An exposed hydrophobic patch bordered by charged side chains poses a double problem: a binder has to cover the nonpolar surface without burying the nearby polar groups unpaired. The site on this anti-anti-sigma factor from Saccharopolyspora is such a mixture, spread over helices and loops.

Target sequence: MSATSTTFGLVPPQASPSGVQQAPDIPAPARGDRPQRRADHHGGALELRLDRPSSDTIVLAVHGEVDTSTVRRLRELLWHRLASCTGTVVLDLSAMTFVNTSGLHLLDQCQRRAEEHDISFRVVRDDQGLLLRLLDLADAHVRFLVHADLRSALSPR

Starting minibinder, 94 residues: MDKLVKNLLKLIAIYVKNEEDPEIKKEYIIFGVFLIEQLEKGKTVKQLGELGYFIFGPNGKELLKKVDEFNFDEKEFEEIYEKMVKELEERRKQ

All structures and outcomes here are computed predictions, not measurements, and real binding may differ.

At the start, binder helix 3 lays F54 among target V99, L130, R133, L134 and L137, with L51 against target L137 and Y53 against target F98. Binder helix 2 meets target T68, T101, S102 and A138. In the binder's loops, D21 forms a salt bridge with target R72, and K43 with target D139. Each variant is compared with its parent, the best design up to that point.

## Variant 1: K26E+M84L

K26E+M84L, in binder helices 2 and 5, gives a predicted gain. Neither position holds a steady contact with the target before or after, although the binder adopts a different pose. One replacement reverses a charge and the other exchanges nonpolar side chains, but the contacts do not explain the gain, and neither can be credited alone. This variant becomes the parent.

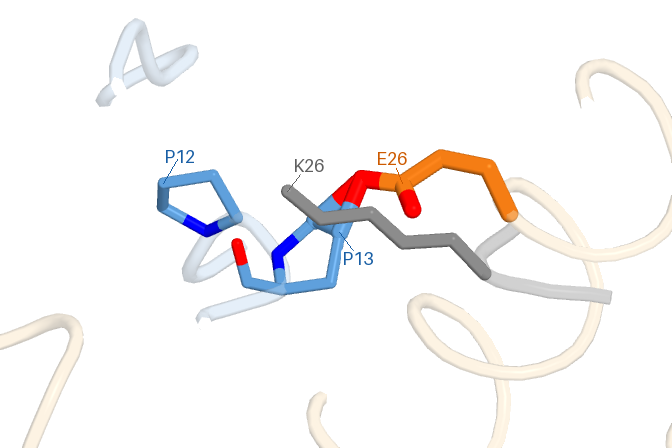
K26E near target P12 and P13, with the old binder laid onto the new pose, the old side chain gray, the new one orange and target residues blue. Each close-up shows one of several predicted models, with close polar atoms joined by dashes; only those that persist from model to model count as bonds in the text.

## Variant 2: E23A

E23A, in binder helix 2, is predicted to be tolerated, with little change in binding. Alanine gives up the glutamate's salt bridge to target R72. As the pose shifts, binder D21 also loses target R72 and binder I14 leaves target I26, while binder Y15 gains a hydrogen bond to the backbone of target P27. The salt bridges may be worth little, or the new bond may compensate. The parent stays.

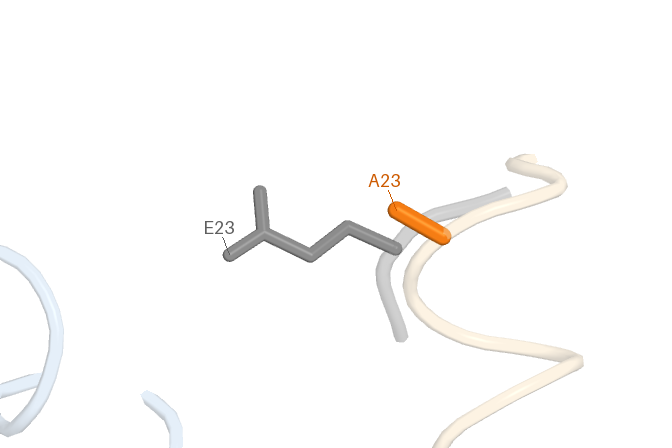
E23A, with the old binder laid onto the new pose and no target residue close enough to draw.

## Variant 3: R92Y

With R92Y in helix 5, the binder is predicted to bind more weakly. Neither arginine nor tyrosine engages the target consistently. The shifted pose brings binder Y15 against target I26 and binder I30 against target V11, so the contacts leave the loss unexplained. R92 is retained.

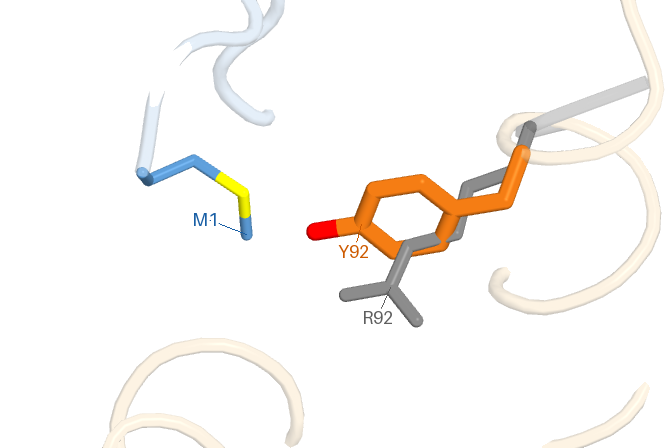
R92Y and target M1, with the old binder superimposed on the new pose.

## Variant 4: F54L+F70L

F54L+F70L brings a large predicted loss. In the parent, binder F54 sits in the hydrophobic patch around target L130, L134 and L137 and shares a backbone hydrogen bond with target T101, whereas the binder's loop residue F70 only grazes target P24. The variant cannot be placed reliably on the target. A leucine too small to fill the phenylalanine's place at 54 is the likelier cause, though the replacements are not separated. Both are dropped.

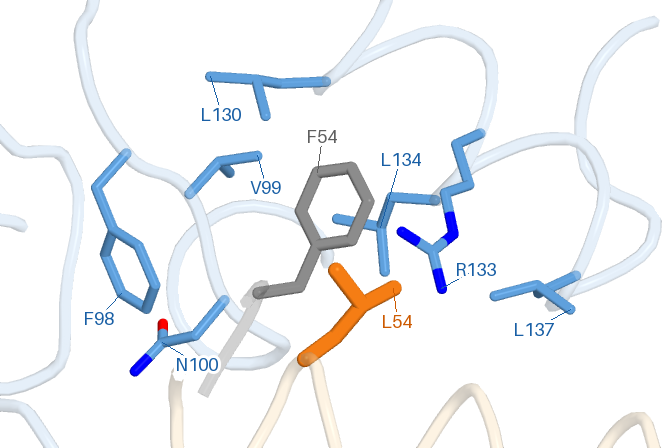
F54L among target F98, V99, N100, L130, R133, L134 and L137.

## Variant 5: Y53F

Y53F, in binder helix 3, is predicted to be advantageous. Both rings rest against target F98, and the pose shifts. Since only the hydroxyl is removed, phenylalanine plausibly preserves the aromatic contact while avoiding the cost of a polar group beside a nonpolar surface. F53 is carried forward.

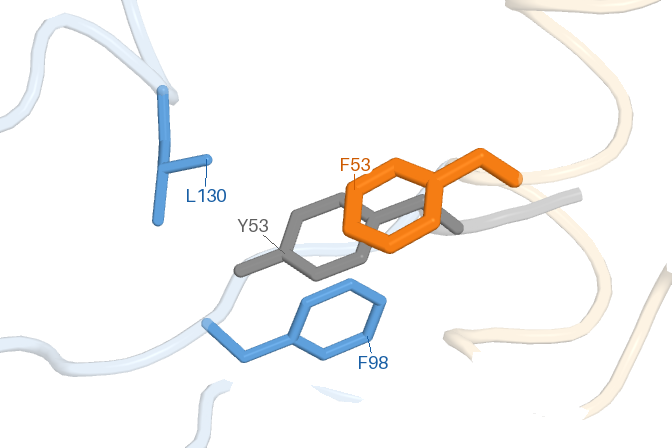
Y53F beside target F98 and L130.

## Variant 6: F53Y+F70E

The result for F53Y+F70E is a predicted loss. The restored tyrosine still meets target F98, but glutamate at binder position 70 abandons the ring's contacts with target Q22, A23 and P24, and the pose is different. The returning hydroxyl could account for this, and the lost loop contacts may contribute. The parent is unchanged.

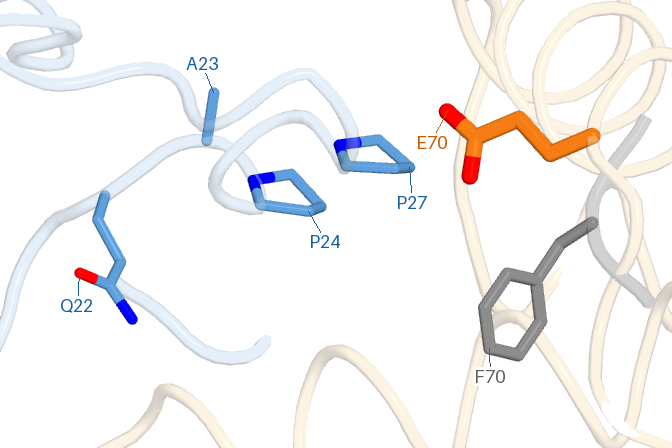
F70E with target Q22, A23, P24 and P27.

## Variant 7: F53I

F53I is predicted to be severely damaging. Isoleucine fails to hold the contact with target F98, and in the shifted pose binder F54 loses target L130. Hydrophobicity alone seems insufficient at 53: a short, branched side chain probably lacks the reach and flat face of a ring. F53 stays.

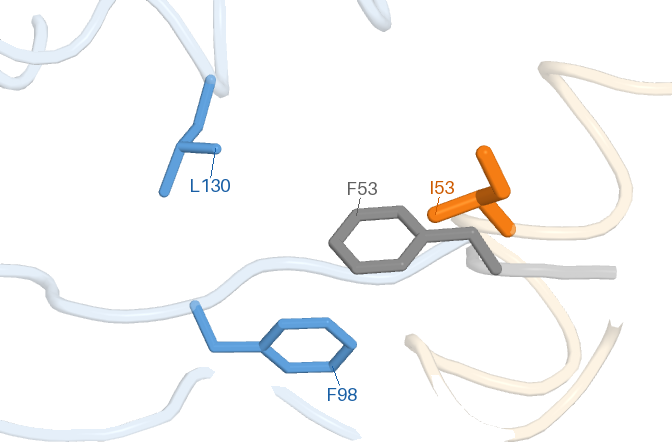
F53I next to target F98 and L130.

## Variant 8: F53Y+K83E

F53Y+K83E is predicted to bind more weakly than the parent. Tyrosine keeps the contact with target F98, while position 83 in binder helix 5 loses a faint touch on target V11. The result again fits a preference for phenylalanine at 53, although the charge reversal may play a part. Neither replacement is kept.

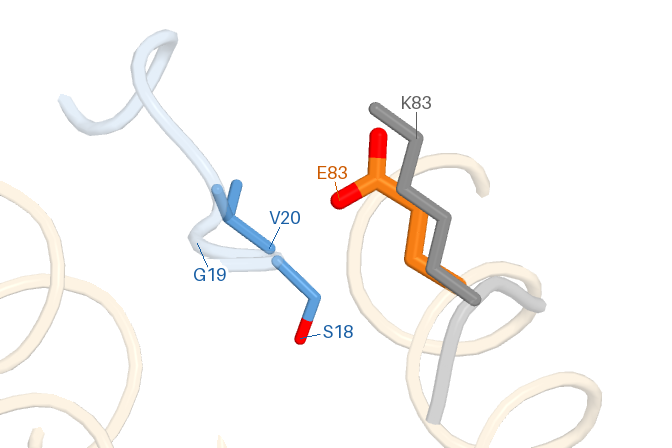
K83E near target S18, G19 and V20, with the old binder laid onto the new pose.

## Variant 9: E23P+F31L

A large predicted loss follows E23P+F31L, both in binder helix 2. Proline removes the salt bridge to target R72. Leucine only brushes target T101, where phenylalanine lay against target T101 and S102, and binder E27 loses its hydrogen bond to target H105. Because alanine is tolerated at 23, the missing salt bridge is an unlikely explanation by itself. Proline may distort the backbone, or leucine may fit poorly; this pair cannot distinguish the two. The parent stands.

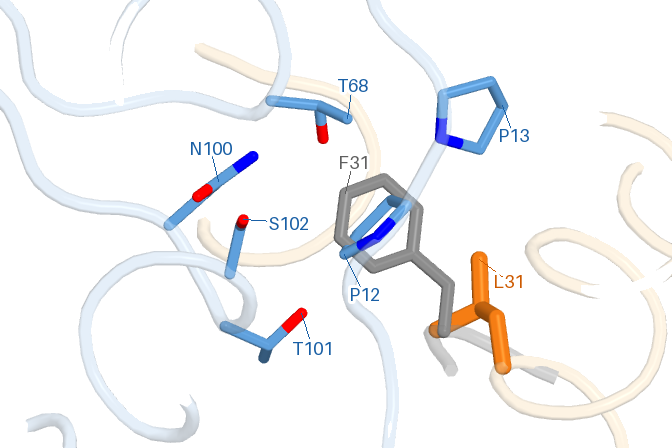
F31L with target P12, P13, T68, N100, T101 and S102.

## Variant 10: I14L

I14L, in binder helix 1, leaves predicted binding about the same. Isoleucine skims target P24 and I26, while leucine settles more fully against target I26. Rearranging this nonpolar contact apparently matters little, and I14 is retained.

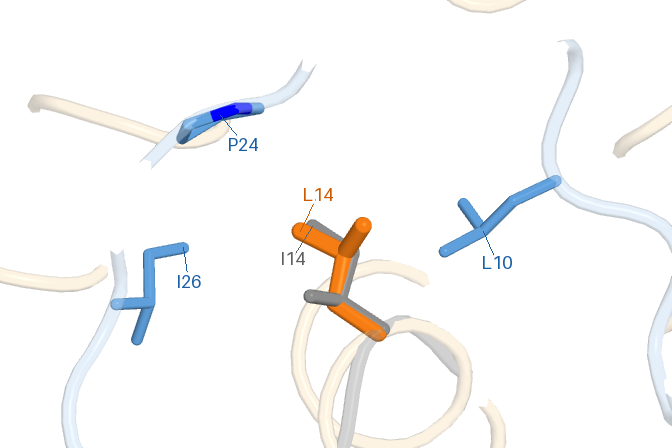
I14L near target L10, P24 and I26, with the old binder superimposed on the new pose.

## Variant 11: L51N

With L51N in helix 3, the binder is predicted to bind far more weakly. Leucine lies against target L137 in the parent, and the variant has no dependable pose. Asparagine is similar in size but polar, so its amide would probably have to shed water without finding hydrogen bond partners on this surface. L51 stays.

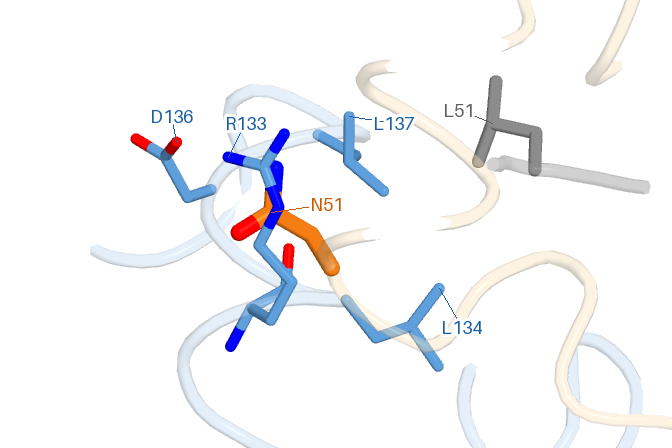
L51N laid onto the parent's pose, with target R133, L134, D136 and L137.

## Variant 12: G57I

G57I, in the loop after binder helix 3, is predicted to be highly damaging. Glycine makes only glancing contact with target F98, yet with isoleucine the binder's placement becomes uncertain. There may be no room for a bulky side chain, or the turn may need backbone angles that glycine adopts most easily. The replacement is discarded.

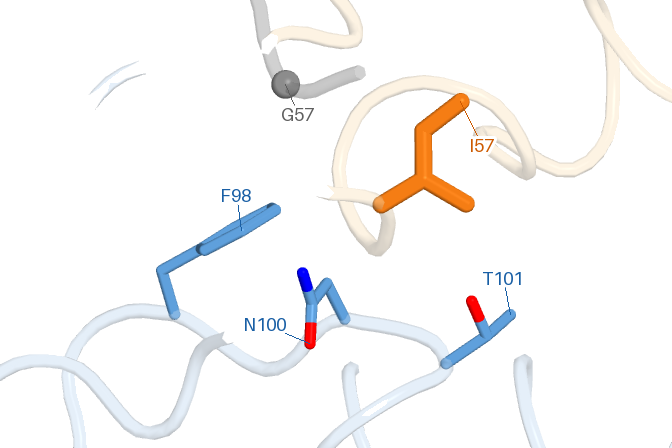
G57I laid onto the parent's pose, with target F98, N100 and T101.

## Variant 13: F31T

The F31T variant is predicted to bind more tightly. In binder helix 2, the ring's contacts with target T101 and S102 give way to light touches on target T101 and H105, and binder E27 loses its hydrogen bond to target H105. These thinner contacts do not explain the gain. Possibly a small polar side chain suits this polar stretch better than a bulky nonpolar one, which would also fit the result with leucine in variant 9. This variant becomes the parent.

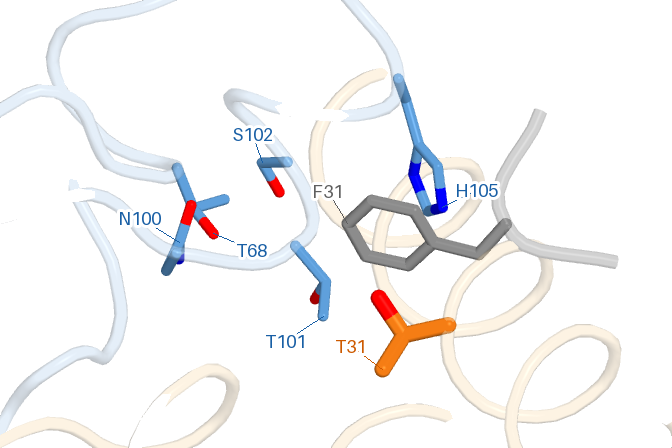
F31T with target T68, N100, T101, S102 and H105.

## Variant 14: I14L+K83E

I14L+K83E is predicted to be neutral. The pose shifts, but neither binder position has a lasting target contact before or after, consistent with their indifference to these replacements. The parent is kept.

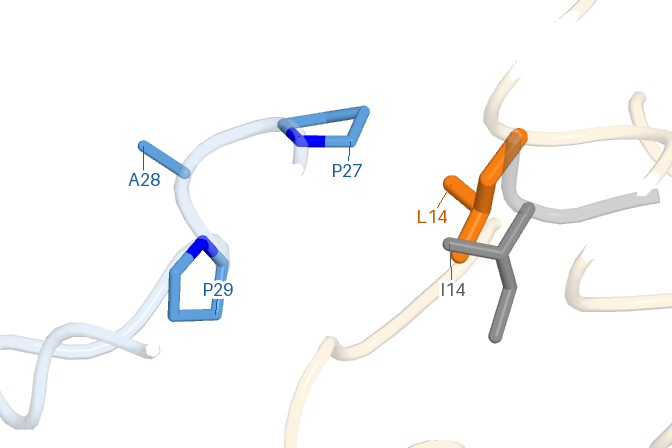
I14L near target P27, A28 and P29.

## Variant 15: F70E+K83E

F70E+K83E is predicted to be tolerated, without a clear gain. Binder F70 has no stable target contact in this parent, whereas E70 lies against target I26; binder position 83 remains unengaged. Binder E19 gains a salt bridge to target R31, to no evident benefit. This tolerance points toward F53Y as the cause of the losses in variants 6 and 8, although their parent differs. Neither replacement is adopted.

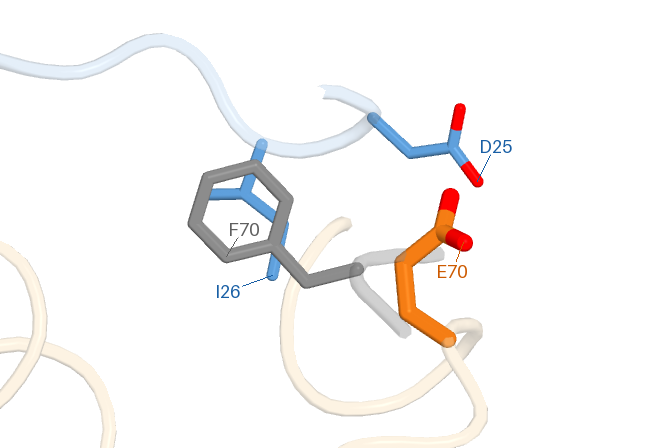
F70E beside target D25 and I26, with the old binder laid onto the new pose.

## The resulting design

The best design is variant 13, which carries K26E+F31T+Y53F+M84L. It shows a large predicted gain over the start, and its interface is modelled with confidence.

Final sequence: MDKLVKNLLKLIAIYVKNEEDPEIKEEYIITGVFLIEQLEKGKTVKQLGELGFFIFGPNGKELLKKVDEFNFDEKEFEEIYEKLVKELEERRKQ

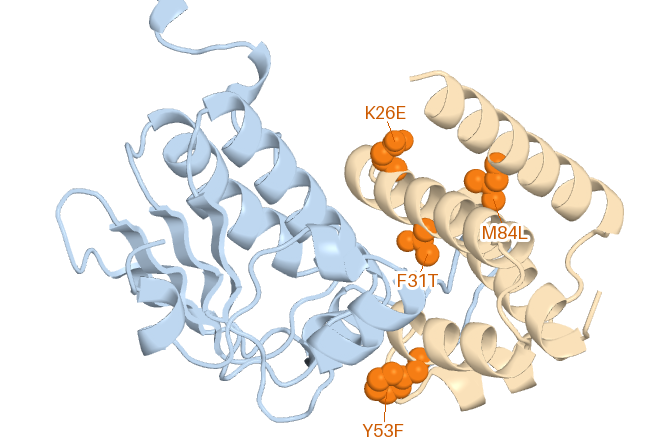
The final complex, with the target pale blue, the binder pale orange and side chains that differ from the start as orange spheres.

## What this target wants

The predictions favor a nonpolar center on binder helix 3: phenylalanine at 54 in the patch around target L130 and L134, leucine at 51 against target L137, and an aromatic ring at 53, preferably phenylalanine, against target F98. They also favor glycine at binder position 57 and threonine over phenylalanine at 31. E26 and L84 are favored as a pair, for reasons the contacts do not reveal.

Around this center, binder F34 covers target T101, L104 and A138, and binder E27 hydrogen bonds to target S102. Salt bridges join binder D21 and E23 to target R72, binder K43 to target D139, and binder E50 to target R133. Of these binder residues only E23 is tested, and alanine serves about as well.

The predictions argue against asparagine at binder position 51 and isoleucine at 53 or 57. Leucine at 54 or 31 and proline at 23 are also suspect, though each is seen only alongside another replacement. Extra contacts with the target's N-terminal stretch bring no consistent predicted gain, so keeping the nonpolar center well fitted comes first.